# A nanobody against a beta-glucoside PTS component

Our target was the beta-glucoside-specific PTS system IIABC component from Bacilli, part of a bacterial sugar uptake system.

Here is its sequence, possibly a single domain: MGGFIATYLFGIPKDAKEKADNYGKSVQMETIQPTLRVVTTPEFSSSTIASPLEGNVKELSTIEDEVFSSGMLGKGVAIEPDNGDVVSPVAGVVTTVFPTKHAIGLTSDDGVEILIHIGMDTVGLNGEAFESFVKQNDRVKKGDLLVRADLSKIKAAGLSIITPVVITNSDTYRKIIISHGGKISKGQEIITVKA

And the starting nanobody: QVQLQESGGGLVQPGGSLRLSCAASGRISSSDDMSWFRQAPGKEREFVAVAKGGNGRTFYADSVQGRFTVSRDDAKNTVYLQMNSLKPEDTAVYYCAIVNLLTLGSGNLYWGQGTQVTVSS

The predicted pose of the binder on its target:
């Protein structure tokens, strides 16, 4: 019975969008300015996604796998990694760890849904190249180690190490901007989404 | 295992509309994504739209955003593509496709046989 995987990429409800629920307290003030609660929200909102990998950034459209290169899963980038340490691109929650640990889903505190798929066809390694440091529902911060991938083992199996990083709720954003091309460090900002 | 049959293609004038249907049978789940691709002569097949499984969200290629609407009827295992404001560059064979989410990354994208759409005056 493996039906629980079927909903996490595309259908998981967003509790993070209800941030205003945390402001139930009222503040009473005895000032000339009558009870103004200063809320410094930008006129437009944006969120930044850090690179989960050190390596070389490429366009998703250049990946040979049509599921990723077509954009049907969302917009994003591909990264050719220099090493196998995969870190969290956001502060948020791990929404899934695939059974074979080759892919991880996250939702940021701002509601950005992210899929990181390590290599191509790597589900076929049956987990042998991957060690997960997180579980579903774990809370993470930017830079927390998620998965360690053995890039040499992936290459030895004849598989690509190219790693899509996809915003799976791209349809909810007005604009998605790639901040870098070429070389990237872990934690460096790579994608900006604007609501 | 999965059989897909598209219908509703044809010849239409620029600015016109068409509605494509794709009936799916075999091993399919309401959690699978049902999508449309197209291939114009001499070009690579390209993504058009997807009706995502589970939550009913839709996603479109930039070239068709605002003109095309994808929808699905899970009781009939059918995905639809409403194409409005058609342009000559929309001329292509339109393919229905299903991706199996349980084995994502293994290339399990099932294809229909396609239906021709021609936009010409």
């Amino acid at each position: 019975m493996g039906g629980f995987i079927a909903t996490y990429l595309f259908g998981i409800p967003k509790d993070a969008k209800e941030k205003a629920d945390n402001y139930g307290k009222s503040v009473q003030m005895e000032t000339i300015q009558p009870t103004l609660r200063v809320v410094t929200t930008p006129e437009f909102s944006s969120s930044t996604i850090a690179s989960p990998l050190e390596g070389n950034v490429k366009e998703l459209s250049t990946i040979e796998d049509e599921v990723f290169s077509s954009g049907m899963l969302g917009k994003g980038v591909a990264i050719e990694p220099d090493n196998g340490d995969v870190v969290s691109p956001v502060a948020g929650v791990v929404t899934t760890v695939f059974p074979t640990k080759h892919a991880i889903g996250l939702t940021s505190d701002d509601g950005v849904e992210i899929l990181i798929h390590i290599g191509m066809d790597t589900v076929g390694l049956n987990g042998e190249a991957f060690e997960s440091f997180v579980k579903q529902n774990d809370r993470v911060k930017k830079g927390d180690l998620l998965v360690r991938a053995d890039l040499s083992k992936i290459k030895a199996a004849g598989l690509s190490i190219i790693t899509p990083v996809v915003i799976t709720n791209s349809d909810t954003y007005r604009k998605i901007i790639i901040s870098h091309g070429g070389k990237i460090s872990k934690g460096q900002e790579i994608i900006t989404v604007k609501a | 295992q999965v059989q897909l049959q598209e219908s509703g293609g044809g010849l239409v004038q620029p600015g016109g509309s068409l509605r494509l249907s794709c009936a799916a049978s075999g091993r399919i789940s309401s959690s699978d994504d049902m999508s449309w691709f197209r291939q114009a002569p001499g070009k690579e097949r390209e993504f058009v739209a997807v009706a995502k499984g589970g939550n009913g969200r839709t996603f479109y290629a930039d070239s068709v955003q605002g003109r095309f609407t994808v929808s699905r009827d899970d009781a009939k295992n059918t995905v639809y593509l409403q194409m409005n404001s058609l342009k000559p560059e929309d001329t292509a064979v339109y393919y229905c496709a299903i991706v199996n989410l349980l084995t994502l990354g293994s290339g399990n994208l099932y294809w229909g046989q396609g239906t021709q759409v021609t936009v010409s005056s």

Both chains are numbered sequentially, without an antibody scheme. The target's site mixed hydrophobic residues, including Phe10, Val67 and Met72, with charged ones such as Glu66, Lys75 and Glu113. The binder met it with CDR2, CDR3 and its framework.

Every structure and outcome here was computed, not measured. Each variant was compared with the best design so far, which I'll call the template.

## 1. Asn55→Val

Predicted binding after Asn55→Val was reduced. This CDR2 asparagine had rested against target Phe10 and hydrogen-bonded to its backbone. Valine, whose side chain cannot hydrogen-bond, held no lasting contact, which probably explains the loss.

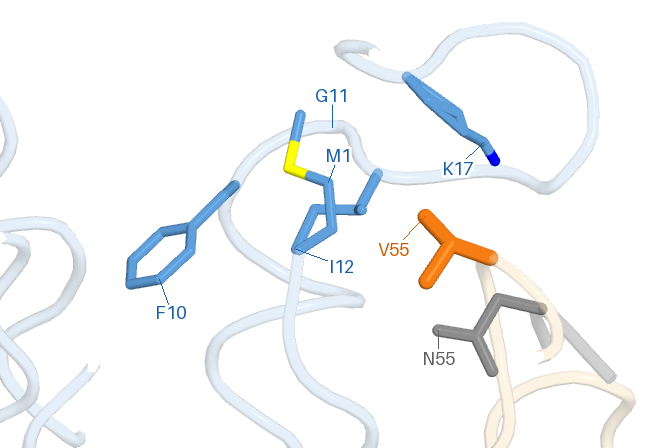
Asn55→Val near target Phe10, Gly11 and Ile12, with the old side chain gray, the new one orange and target residues blue. Throughout, dashed lines are the polar contacts of just the one model drawn; the text goes by what most predictions agree on, which may be fewer bonds.

## 2. Gly53→Ala

In the model, Gly53→Ala left the binder about as sticky as before. Glycine, in CDR2, had only grazed target Phe10, and alanine made no consistent contact, so apparently little was at stake. The template stayed.

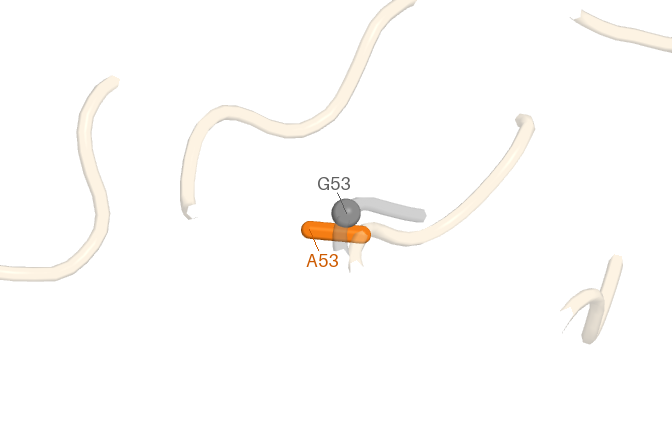
Gly53→Ala, with no target residue close enough to draw.

## 3. Gly107→Leu

Computed binding for Gly107→Leu was much weaker. This CDR3 glycine had merely brushed target Asp121, yet the variant could not be placed reliably. The contacts don't explain that; perhaps the loop needed glycine's flexibility or small size.

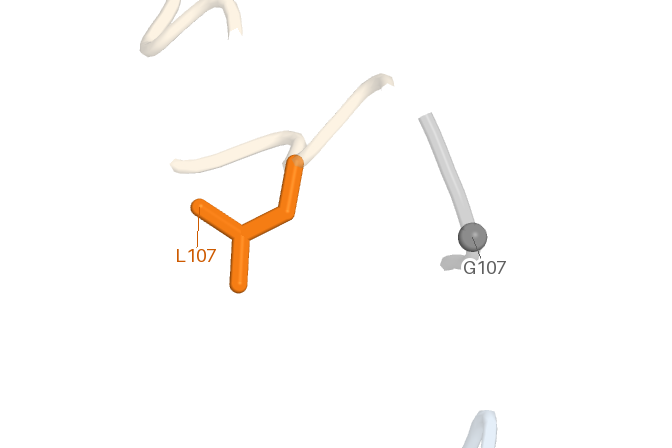
Gly107→Leu laid onto the template's pose, with no target residue close enough to draw.

## 4. Leu109→Arg

For Leu109→Arg, the predicted consequence for complex formation was a large gain. Leucine, in CDR3, had packed against target Val67. Arginine kept that contact and added a salt bridge to target Asp65, its hydrocarbon stem and charged tip seemingly suiting a greasy spot beside an acid.

Elsewhere, binder Asp33, Ser35 and Val50 gathered around target Met72, while binder Phe37 and Phe59 let go of target Glu66 and Ser170, respectively. This variant became the template.

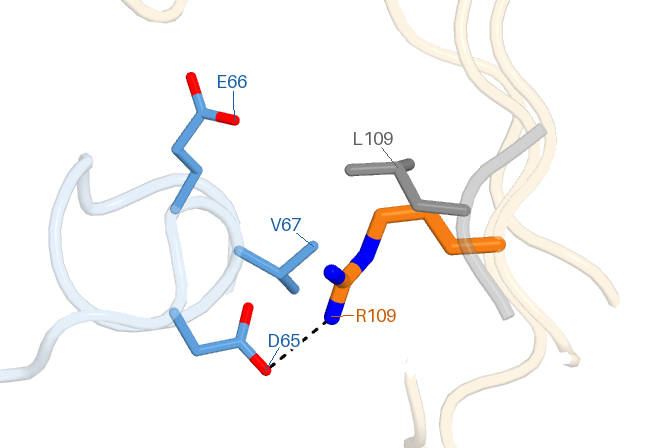
Leu109→Arg beside target Asp65, Glu66 and Val67.

## 5. Gly105→Ser

Next to the template, the Gly105→Ser variant was predicted to bind better. Glycine had only skimmed target Asp121, and serine skimmed both Asp121 and Val123. The firmer new contacts came from its CDR3 neighbors: Thr103's backbone hydrogen-bonded to target His102, Leu104 packed against target Phe98, and Ser106 hydrogen-bonded to target Asp121. Serine may have steadied the loop. The mutation was carried forward.

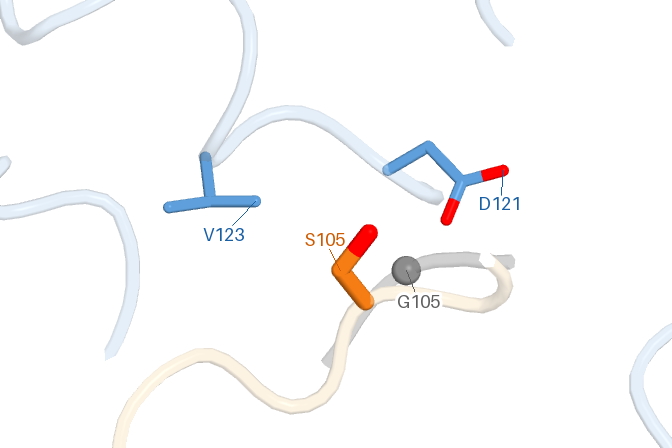
Gly105→Ser beside target Asp121 and Val123.

## 6. Gly56→Arg + Arg57→Gln

After Gly56→Arg + Arg57→Gln, predicted binding fell sharply. In CDR2, Arg57 had formed salt bridges with target Glu113 and Asp171 and leaned on Asn169. Glutamine instead reached target Pro13 and the backbone of Ile12, while the previously unengaged position 56 just grazed target Asn22. The lost bridges were a plausible cause, though the mutations weren't separated.

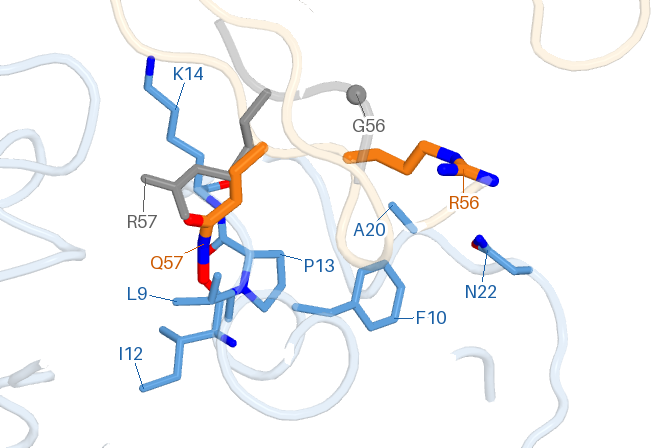
Gly56→Arg + Arg57→Gln near target Ile12, Pro13 and Asn22.

## 7. Arg57→Lys

The computation for Arg57→Lys gave far weaker binding. Lysine kept the positive charge, but no dependable arrangement of the complex emerged. Charge alone apparently wasn't enough: spanning target Glu113 and Asp171 may have required arginine's broad guanidinium group.

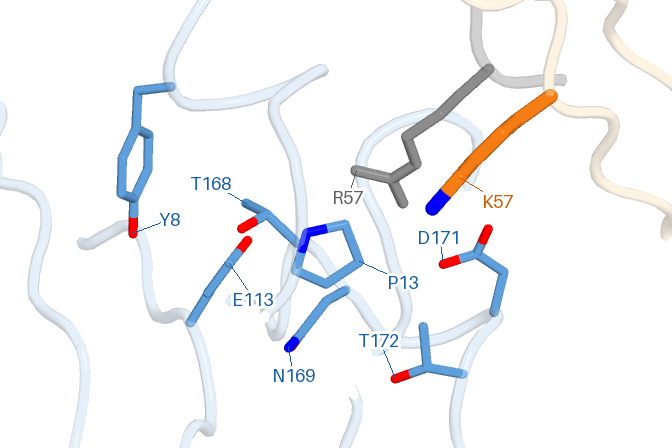
Arg57→Lys near target Glu113, Asn169 and Asp171.

## 8. Val50→Leu + Asn55→Phe

Val50→Leu + Asn55→Phe brought a large predicted loss in complex formation. In CDR2, Val50 had touched target Met72, and Asn55 had by now settled against target Leu9. With both enlarged, the binder's placement became uncertain. Crowding was possible, but we can't blame either mutation alone.

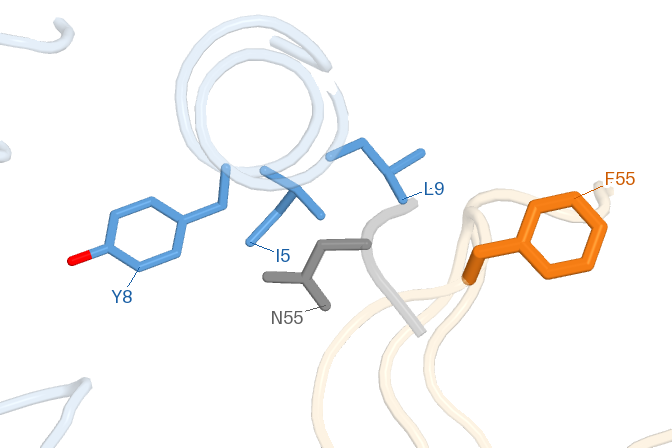
Asn55→Phe laid onto the template's pose, near target Ile5, Tyr8 and Leu9.

## 9. Arg109→Leu

Compared with the template, the Arg109→Leu variant was expected to bind far worse. Restoring leucine preserved packing against target Val67 but removed the salt bridge to Asp65. The binder shifted, and its Asp33 and Ser35 left target Met72. That strengthened the case for arginine's charged tip.

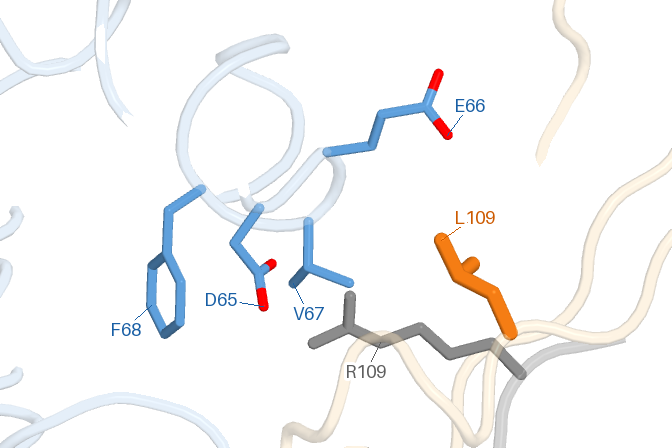
Arg109→Leu beside target Asp65, Glu66, Val67 and Phe68.

## 10. Arg57→Phe + Phe59→Ile

Modelled binding after Arg57→Phe + Phe59→Ile was reduced. Phenylalanine at 57 still touched target Asn169 but could form no salt bridges. Phe59, also in CDR2, had covered target Met72, Ser170 and Asp171; isoleucine reached only Asp171. The binder moved and picked up packing elsewhere, apparently too little to compensate.

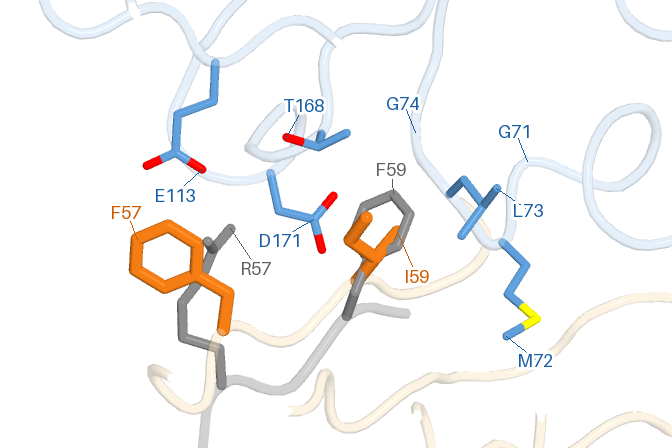
Arg57→Phe + Phe59→Ile near target Met72, Glu113 and Asp171.

## 11. Asn55→Phe + Phe59→Thr

In the prediction, Asn55→Phe + Phe59→Thr made the binder less sticky. Position 55 lost its hold on target Leu9, and the small threonine kept target Asp171 but gave up Met72 and Ser170. The binder shifted, with its Leu101 meeting target Phe10. Either mutation could have been responsible.

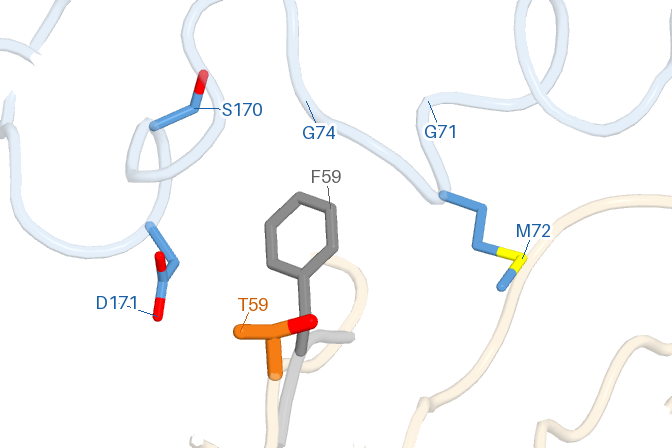
Phe59→Thr near target Met72, Ser170 and Asp171.

## 12. Val99→Ala

For Val99→Ala, computed binding was much weaker. This CDR3 valine had nestled against target Val67 and Met72, and with alanine no trustworthy pose emerged. A lone methyl group was probably too small to cover that hydrophobic patch.

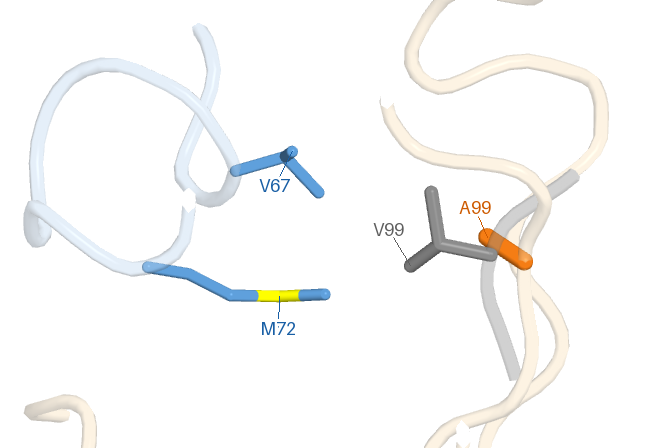
Val99→Ala laid onto the template's pose, beside target Val67 and Met72.

## 13. Arg109→Phe

The predicted consequence of Arg109→Phe was a large loss in complex formation. The ring lay against target Glu66, Val67 and Met72 but offered no charge for Asp65. The binder shifted, its Val99 losing target Val67 and its Thr103 losing target His102 and Val123. As with leucine, packing seemed no substitute for the salt bridge.

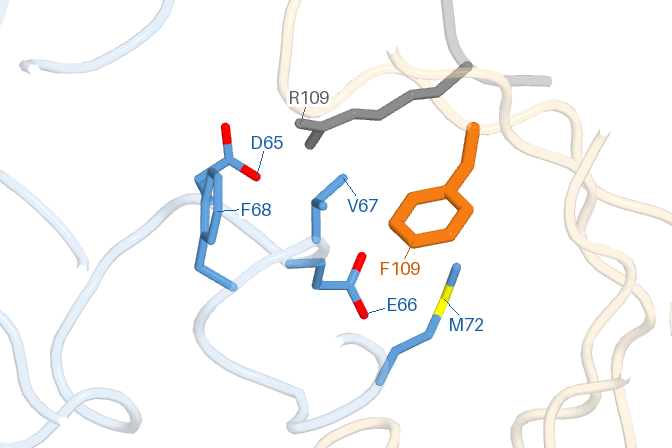
Arg109→Phe near target Asp65, Glu66, Val67 and Met72.

## 14. Leu104→Arg

Against the template, the Leu104→Arg variant was predicted to bind far worse. This CDR3 leucine had rested on the rings of target Phe98 and His117; with arginine, the complex could not be modelled confidently. A long, charged side chain presumably fitted poorly in those largely nonpolar surroundings.

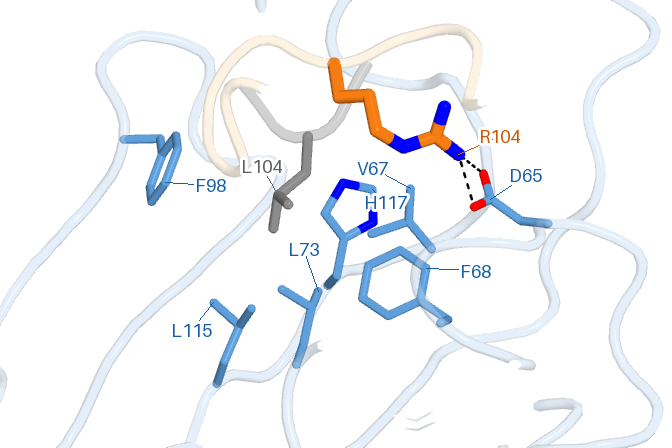
Leu104→Arg near target Phe68, Leu73, Phe98 and His117.

## 15. Gly53→Ile + Leu101→Ile

Predicted binding after Gly53→Ile + Leu101→Ile improved. Position 53 held no stable contact before or after. In CDR3, position 101 traded target Ile5 for Tyr8. Binder Leu104 gained target Leu73, while binder Asp33 and Phe37 lost target Met72 and Ser70, respectively. Isoleucine's branching may have suited the tyrosine ring or shaped either loop, so neither mutation earned sole credit. Both were kept.

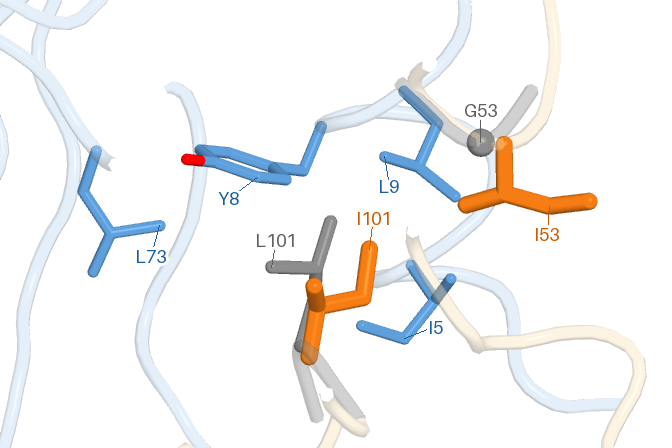
Gly53→Ile + Leu101→Ile, shown with target Ile5, Tyr8, Leu9 and Leu73.

## The final design and its lessons

The best design carried Gly53→Ile + Leu101→Ile + Gly105→Ser + Leu109→Arg and was predicted to bind far better than the start.

Here is its sequence: QVQLQESGGGLVQPGGSLRLSCAASGRISSSDDMSWFRQAPGKEREFVAVAKIGNGRTFYADSVQGRFTVSRDDAKNTVYLQMNSLKPEDTAVYYCAIVNILTLSSGNRYWGQGTQVTVSS

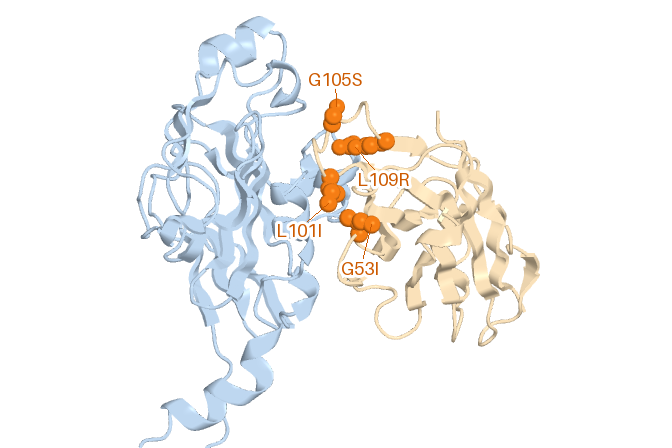
The final complex, with the target pale blue, the binder pale orange and side chains that differ from the start as orange spheres.

So what did this target want? The predictions favored arginines at binder positions 57 and 109, facing target Glu113 and Asp65. They also favored hydrophobic cover: binder Val99 against target Val67 and Met72, binder Phe37, Phe47, Val50 and Phe59 around that same methionine, and binder Leu104 among target Phe68, Leu73, Phe98 and His117. In the binder's loops, they preferred Asn55, Ser105, Gly107 and the isoleucines at 53 and 101 taken together.

They argued against replacing either arginine, even with lysine at 57, and against shrinking Val99, putting arginine at 104, or adding bulk at 107.